Fitting a minibinder to a bacterial mRNA interferase

A protein surface that mixes charged, polar and nonpolar groups poses a problem of exchange. A binder can gain by displacing water from the nonpolar parts, but it must offer new partners to the polar groups it buries. Here the surface belonged to a bacterial mRNA interferase, and the binder was a helical miniprotein of 78 residues. All structures and binding effects described were predicted by computation, and none was measured in a laboratory.

Target sequence: MLRGEIYWADLNPVVGSEIAKIRPVLIVSNDINNEYGSTITVLPITSSTAKVYPFEVRLLSSEGGLKSESKIKANQVRTIDKLRIRSRLGAIAKSRMEEVNRALLIHLALV

Starting binder sequence: GEEEEEEGEDGANGPYARIDAEEDDRMFLALIPWLLRYLRKVSSSSSSSPAALSAAVSETEATQARILGAFVLRELLQ

The predicted pose of the binder on its target:
């Protein structure tokens, strides 16, 4: 598992009115953590793209092994147990990871 | 009921998309009063020097307001 790769992940159980789902996630933790840690930090991906906030990144249907136009939700950054990770979908280009980095900075008020 | 769609493409009308769309709408409506409070703050300070404006708002708050304000305007004008 490497930073910039997309996997299916089991995000169950959830809290409140959240719907329990298996959905694509983008790995954003550093690769030392990804190799040696028991947890991994990810951004959920959704096909709901009517709005794409500045703390989100639109993905084309051909990107990262995704079949539909999607967006990465940096405002829903989550650290999960690696046991929740399922099959690999693909990876996004480094230039797209730069957009993800900026989306994270906006979400976290670091810019 | 909810369905588990491990390999499924959710599409615009799937359960993931509808829940995510509802959250997007709530967020958008919340941004409006936040931006209005920012604009009111800037308007009160702009009658002073640039240094007074800098003391009234942080660099981060100003950057966030410009980024999110531009987004809100684009959504309202489309």
């Amino acid at each position: 598992m490497l930073r910039g790769e997309i996997y299916w992940a089991d995000l169950n159980p959830v809290v409140g009115s959240e719907i329990a789902k298996i959905r694509p996630v983008l790995i954003v933790s550093n690769d030392i953590n990804n190799e040696y840690g028991s947890t991994i930090t990810v951004l959920p991906i959704t096909s709901s793209t009517a709005k794409v906030y500045p703390f989100e990144v639109r993905l084309l249907s051909s990107e990262g092994g995704l079949k539909s136009e999607s967006k990465i939700k940096a405002n829903q950054v989550r650290t999960i147990d690696k046991l929740r990770i399922r099959s690999r979908l693909g990876a996004i280009a480094k230039s797209r990871m730069e957009e993800v980095n900026r989306a994270l900075l906006i979400h976290l008020a670091l810019v | 009921g909810e369905e588990e769609e491990e390999e499924g493409e959710d599409g615009a009308n799937g359960p993931y998309a509808r829940i995510d769309a509802e959250e997007d709408d709530r967020m958008f409506l919340a941004l409006i009063p936040w931006l209005l409070r920012y604009l009111r703050k800037v308007s009160s300070s702009s009658s002073s020097s640039p240094a007074a404006l800098s003391a009234a708002v942080s660099e981060t708050e100003a950057t966030q307001a410009r980024i999110l304000g531009a987004f809100v305007l684009r959504e309202l004008l489309q």

Each variant was made from the running best, initially the starting design, and every swap refers to the binder.

The predicted affinity of the p.Tyr16Gln and p.Gln64Glu variant came out far behind the running best. Binder Tyr16 had rested against target Lys21 and Arg23, and glutamine kept only Arg23. Binder Gln64 had hydrogen-bonded to the target backbone at Ile106 and Val111, whereas glutamate merely grazed Ala109. A carboxylate cannot donate to backbone carbonyls, which may explain part of the loss.

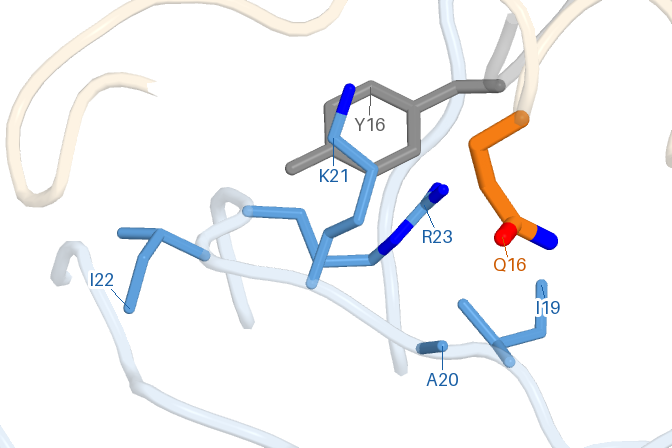
The p.Tyr16Gln swap beside target Lys21 and Arg23, with the old side chain gray, the new one orange and target residues blue. Dashes in these pictures mark polar contacts in a single prediction; a bond that most other predictions lack is treated as absent in the text.

The swaps p.Ser43Ala and p.Ala70Glu had essentially no effect on predicted binding. Neither position made lasting contact with the target before or after, and the starting design was retained.

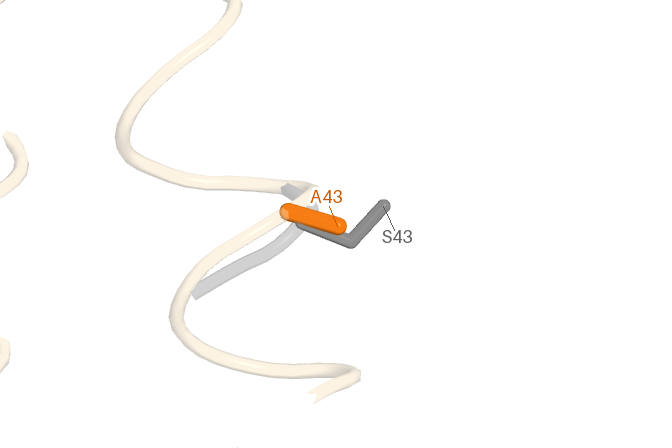
The p.Ser43Ala swap, with no target residue near enough to draw.

If p.Asp10Phe and p.Ile19Glu were made, binding was predicted to improve. Binder Asp10, in helix 1, had only brushed target Ser47. Phenylalanine settled against target Trp8, Pro24, Ile45, Thr46 and Ser47, with a backbone hydrogen bond to Ser47. In helix 2, binder position 19 traded nonpolar contact with the target's own Ile19 for a salt bridge to Lys21. Binder Glu7 also gained contact with target Trp8 and a salt bridge to Lys67. Ring burial and charge pairing could both have helped, and both swaps were carried forward.

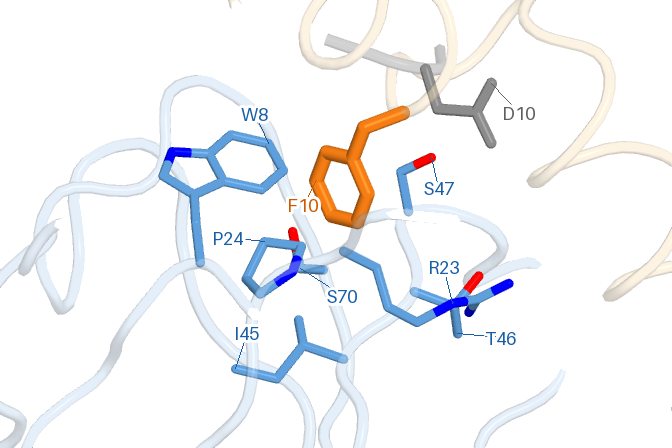
The p.Asp10Phe swap among target Trp8, Pro24, Ile45, Thr46 and Ser47.

With p.Met27Ala, p.Leu68Gly and p.Phe71Glu, computed affinity fell far behind the running best. The original side chains had together covered the target stretch of Val52, Tyr53, Pro54 and Phe55. The variant could not be placed reliably on the target, plausibly because that nonpolar cover had been cut back and given a charge.

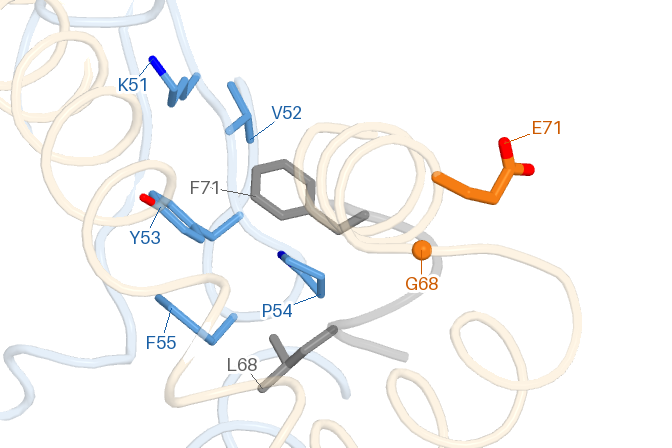
The p.Phe71Glu and p.Leu68Gly swaps, overlaid on the earlier pose, beside target residues Lys51 to Phe55.

Together, p.Glu7Ala, p.Glu9Gln and p.Ala70Glu left modelled binding about the same and were not kept. Binder Ala7 still touched target Trp8 but gave up the salt bridge to Lys67, suggesting that this pair was worth little. Binder positions 9 and 70 remained off the interface.

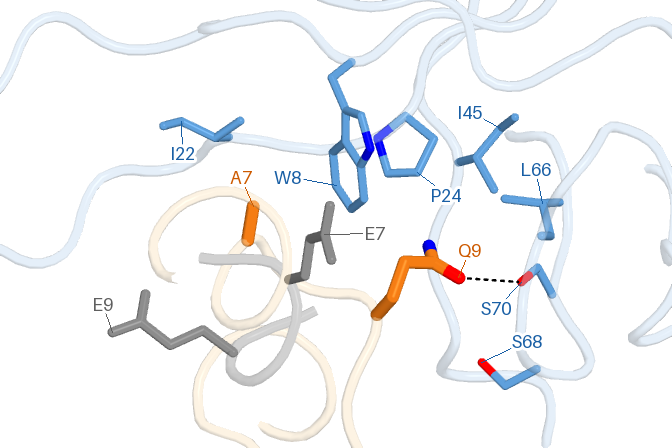
The p.Glu7Ala and p.Glu9Gln swaps, with target Trp8, Ile22, Pro24 and Ile45.

If p.Asp20Tyr and p.Phe28Asp were made, binding was expected to be severely compromised. Binder Asp20 had paired with target Arg23 and hydrogen-bonded to Thr46, while binder Phe28 had lain against target Lys51. No dependable bound arrangement emerged, and either the missing carboxylate or the missing ring could have been responsible.

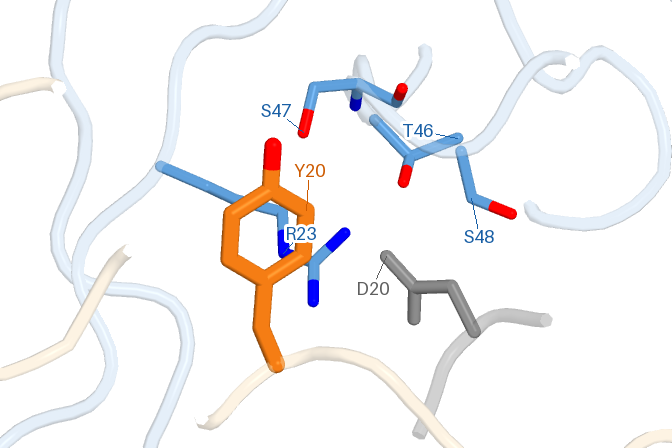
The p.Asp20Tyr swap, overlaid on the earlier pose, near target Arg23, Thr46, Ser47 and Ser48.

The predicted affinity of the p.Phe10Arg, p.Tyr16Ile and p.Phe28Val variant came out behind. Binder Ile16 still met target Lys21, and binder Val28 still met target Lys51 and Tyr53. Arg10, however, found no stable partner, and the binder shifted. A charged side chain probably suited the largely nonpolar site around target Trp8 poorly, although its effect was not isolated.

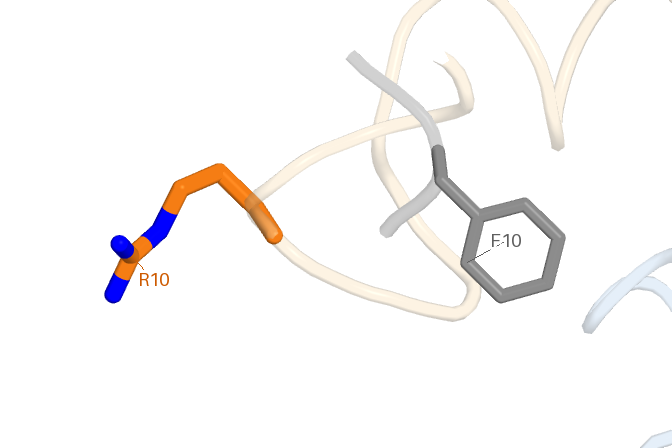
The p.Phe10Arg swap, with the earlier binder overlaid on the variant's pose and no target residue within drawing range.

The pair p.Glu6Ala and p.Glu7Ala had no appreciable effect on computed binding, and the running best stood. The alanines preserved contact with target Ile22 and Trp8, respectively. The salt bridge to target Lys67 disappeared, while binder Glu2 and Glu3 picked up contacts nearby. Neither replaced carboxylate seemed essential.

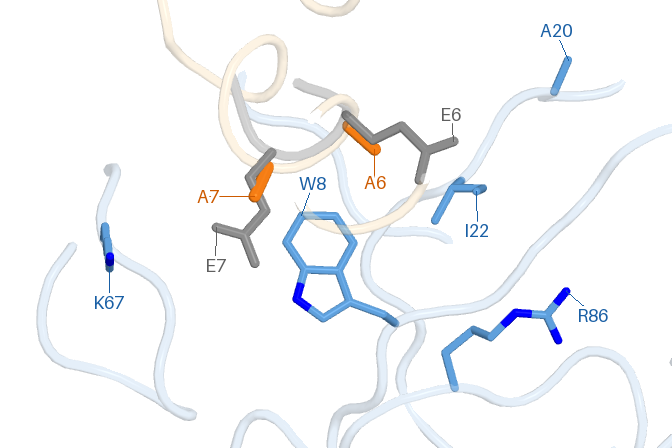
The p.Glu6Ala and p.Glu7Ala swaps near target Trp8, Ile22 and Lys67.

If p.Ala17Ser and p.Ile67Trp were made, binding was predicted to suffer greatly. Binder position 17 remained at the edge of contact. Binder Ile67 had fitted against target Pro54 and Ile106, whereas tryptophan kept Ile106 but left Pro54 for Arg102. Binder Glu6 and Glu7 also lost their contacts, so the bulky indole may have disturbed the seating of the whole binder.

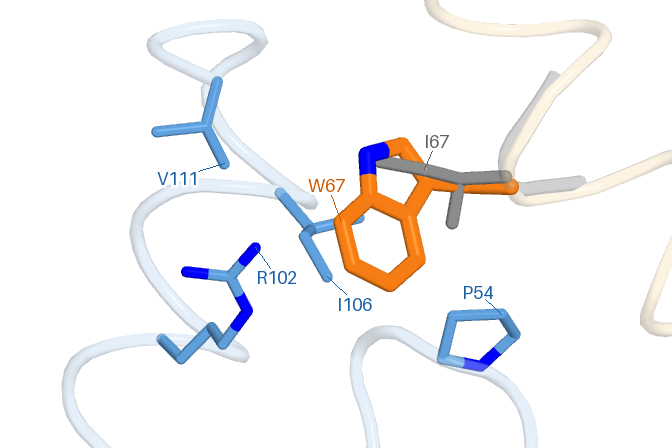
The p.Ile67Trp swap among target Pro54, Arg102, Ile106 and Val111.

Set against the running best, the p.Phe28Val and p.Gln64Phe variant came out far behind in modelled affinity. No trustworthy complex was obtained. Valine shortened the side chain that had lain on target Lys51, and phenylalanine could not reproduce the hydrogen bonds of binder Gln64. An earlier variant with Val28 had still docked, which cast more suspicion on position 64.

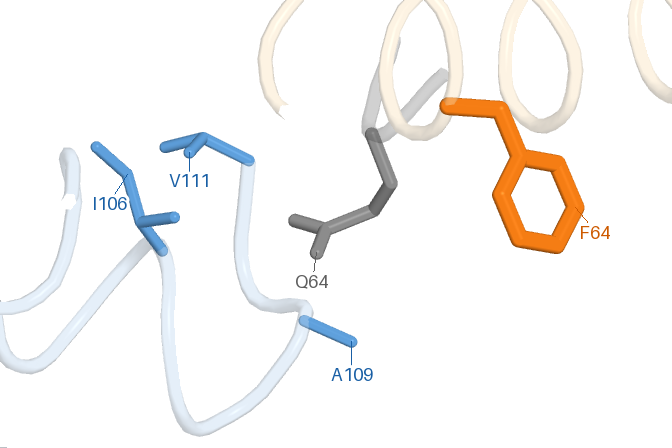
The p.Gln64Phe swap, overlaid on the earlier pose, beside target Ile106, Ala109 and Val111.

The combination p.Glu7Gln, p.Thr60Ile and p.Phe71Ser greatly weakened predicted binding and left the binder's placement uncertain. Binder Thr60 had touched target Ala109, and binder Phe71 had spanned target Val52, Tyr53 and Pro54. Since position 7 had tolerated alanine, the lost ring or added bulk at position 60 seemed the likelier cause.

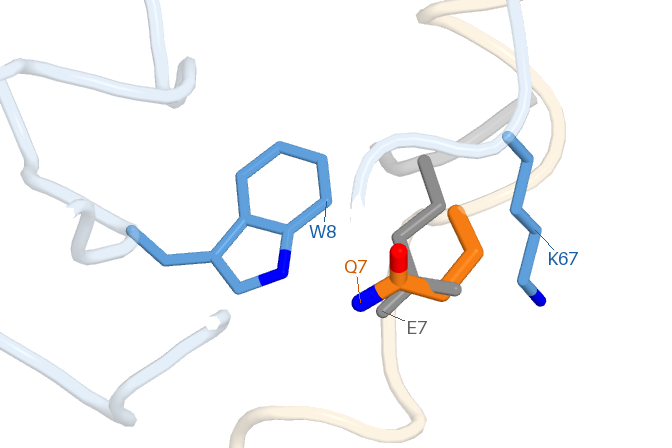
The p.Glu7Gln swap beside target Trp8 and Lys67.

If p.Tyr16Trp, p.Asp24Phe and p.Met27Ile were made, binding was expected to be much poorer. Binder Tyr16 had contacted target Ala20 and Lys21, and binder Met27 had covered target Tyr53 and Phe55. Binder Asp24 had bridged target Lys71 and Lys73 despite lying close to Glu56. Leaving those lysines unpaired was plausibly costly, but without a credible bound structure the effects could not be separated.

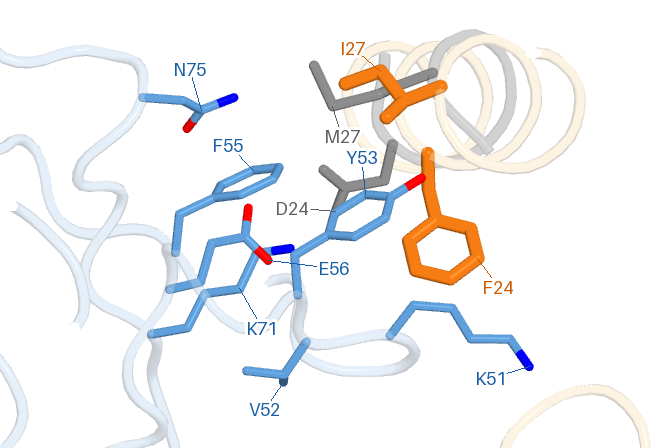
The p.Asp24Phe and p.Met27Ile swaps, with target Tyr53, Phe55, Glu56 and Lys71.

The computed affinity of the p.Tyr16Thr and p.Gln64Asn variant came out behind. Both smaller side chains only skimmed the target, losing hydrogen bonds to its backbone at Ala20, and at Ile106 and Val111, respectively. Asparagine offers the same amide as glutamine on a chain one carbon shorter, so reach appeared to matter for the bonds at position 64.

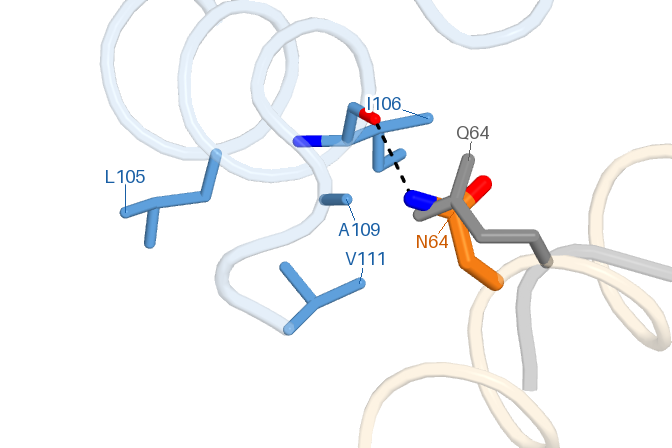
The p.Gln64Asn swap near target Leu105, Ile106, Ala109 and Val111.

The swaps p.Glu7Val, p.Asp24Glu and p.Phe28Glu sharply weakened modelled binding. Binder Val7 stayed on target Trp8, binder Glu24 kept the aspartate's partners and added target Ser48, and binder Glu28 gained a salt bridge to target Lys51. The links from binder positions 6 and 7 to target Ile22 and Lys67 were lost, but the contacts did not explain so large a decline.

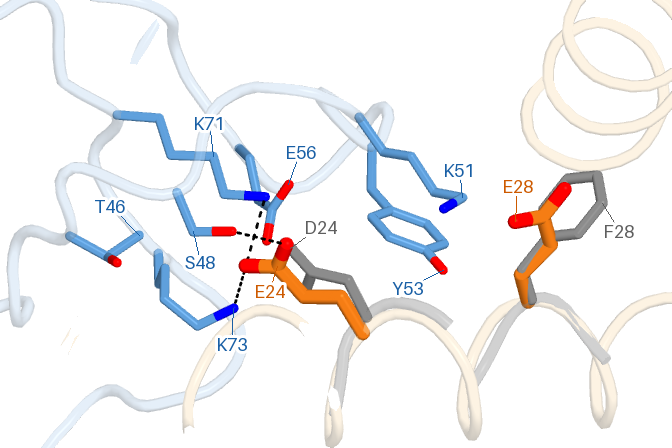
The p.Asp24Glu and p.Phe28Glu swaps among target Ser48, Lys51, Tyr53, Lys71 and Lys73.

If p.Glu3Ile and p.Glu6Ala were made, binding was predicted to strengthen. Binder Glu3 had lacked a steady partner, whereas isoleucine lay against target Trp8 and Arg86. Binder Ala6 touched target Trp8 as well as Ile22, and binder Glu2 reached target Ile22 and paired with Arg86, though it also approached the like charge of target Asp10. Ala6 had earlier appeared in a neutral variant, so the added nonpolar surface of Ile3 was the likelier contributor. Both swaps entered the running best.

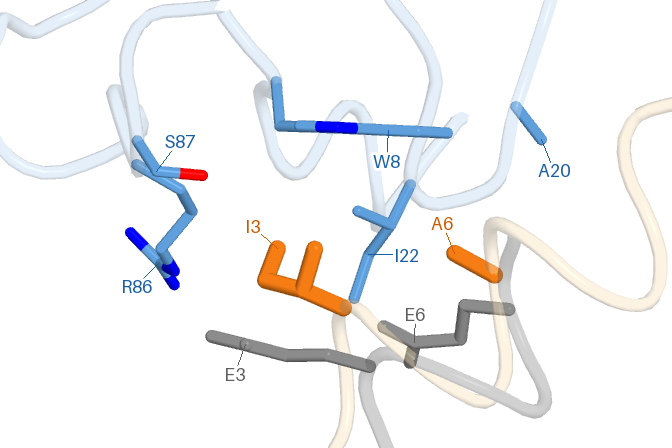
The p.Glu6Ala and p.Glu3Ile swaps beside target Trp8, Ile22 and Arg86.

The p.Phe10Gln, p.Ala17Thr and p.Glu75Gln variant came out far behind in predicted affinity. Binder Gln10 held none of the ring's contacts, binder position 17 moved from target Ser48 to Lys21, and binder position 75 stayed peripheral. The binder shifted, as it had with Arg10, consistent with Phe10 anchoring helix 1.

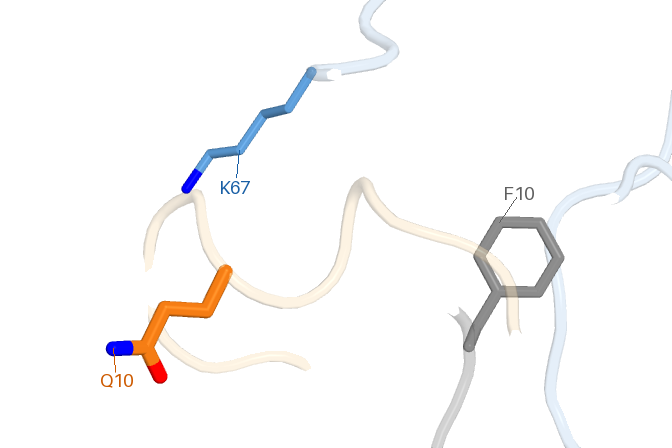
The p.Phe10Gln swap, with the earlier binder overlaid on the variant's pose and target Lys67 drawn.

Together, p.Glu7Ala, p.Ser45Ala and p.Leu68Tyr improved computed binding, and all were carried forward. Binder Ala7 remained on target Trp8, and binder position 45 stayed clear of the interface. Binder Leu68 had touched target Pro54 and Phe55, while tyrosine spanned Phe55 and Ile106. With Ala7 previously seen in neutral variants, the broader aromatic surface was the most plausible source of the gain, though it was not tested alone.

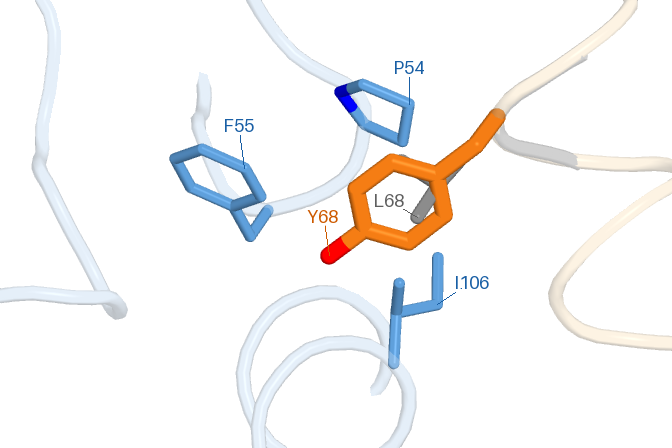
The p.Leu68Tyr swap beside target Pro54, Phe55 and Ile106.

If p.Ala7Thr and p.Leu31Ile were made, binding was expected to be compromised. Binder Ile31 touched target Tyr53 as leucine had. Binder Thr7, however, left target Trp8, as did binder Ile3, and binder Glu2 lost target Ile22 and Arg86. Both new residues branch near the backbone, which helices tend to disfavor, but the contact changes pointed mainly to helix 1.

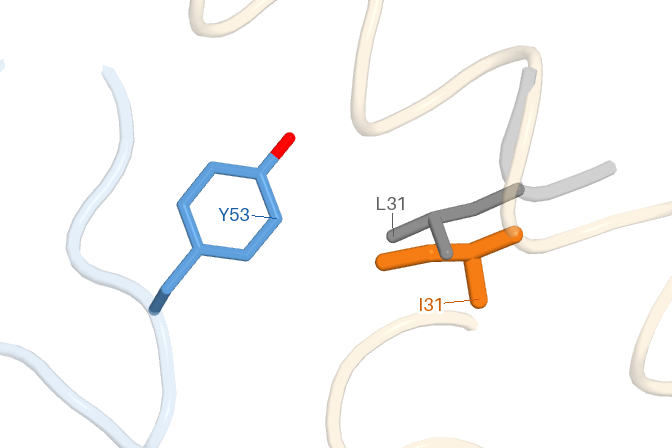
The p.Leu31Ile swap beside target Tyr53.

The modelled affinity of the p.Ile3Glu and p.Ala6Glu variant came out behind the running best. Binder Glu3 scarcely reached target Trp8, binder Glu6 kept only target Ile22, and binder Glu2 lost target Ile22 and Arg86. This reversal of an earlier gain supported the inference that the surface around Trp8 preferred nonpolar partners.

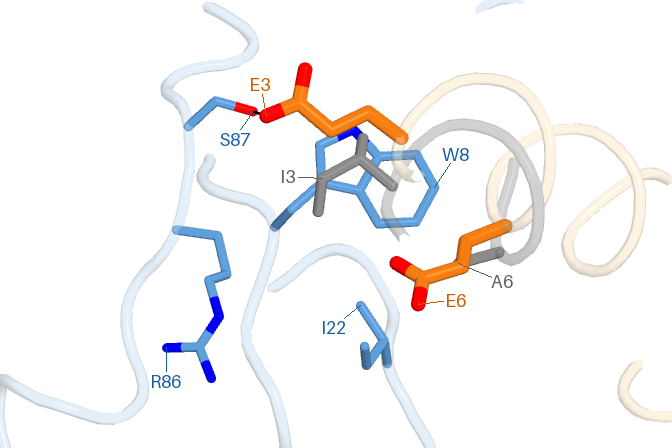
The p.Ile3Glu and p.Ala6Glu swaps near target Trp8, Ile22, Arg86 and Ser87.

The best design overall carried p.Glu3Ile, p.Glu6Ala, p.Glu7Ala, p.Asp10Phe, p.Ile19Glu, p.Ser45Ala and p.Leu68Tyr. It was predicted to bind far better than the starting design, and its interface was modelled with confidence.

Final binder sequence: GEIEEAAGEFGANGPYAREDAEEDDRMFLALIPWLLRYLRKVSSASSSSPAALSAAVSETEATQARIYGAFVLRELLQ

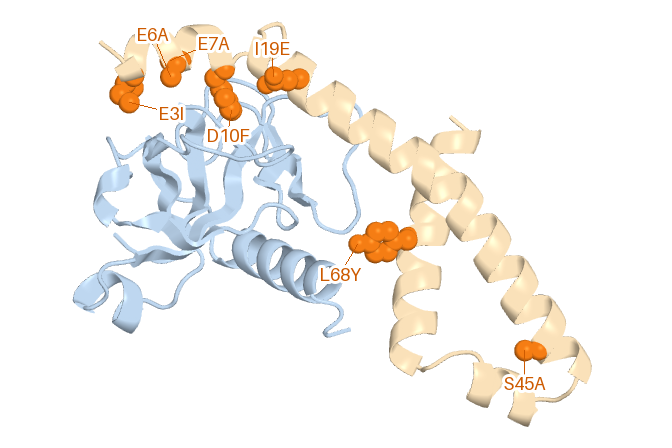
The whole final complex, with the target pale blue, the binder pale orange and side chains that differ from the start as orange spheres.

The predictions favored a binder with nonpolar cover on separate patches of the target and charge pairing between them. In binder helix 1, this meant Phe10 against target Trp8, Pro24 and Ile45, supported by isoleucine at position 3 and small alanines at 6 and 7. Over the target surface from Val52 to Phe55, and at its Ile106, it meant binder Met27, Leu31, Ile67, Tyr68 and Phe71.

Along binder helix 2, the favored design set Glu19 against target Lys21, Asp20 against target Arg23, and Asp24 against target Lys71 and Lys73. It also kept the rings of binder Tyr16 and Phe28 on target Lys21 and Lys51. Binder position 64 fared best as glutamine, a hydrogen-bond donor long enough to reach the target backbone.

The predictions disfavored variants with polar or charged residues at binder position 10, small or charged replacements at 27, 68 and 71, aromatic rings at 20 or 24, or tryptophan at 67, although these swaps always came with others. They also gave no assurance that an extra salt bridge would help, and leaned instead toward adding well-fitted nonpolar contact while preserving the central polar pairs.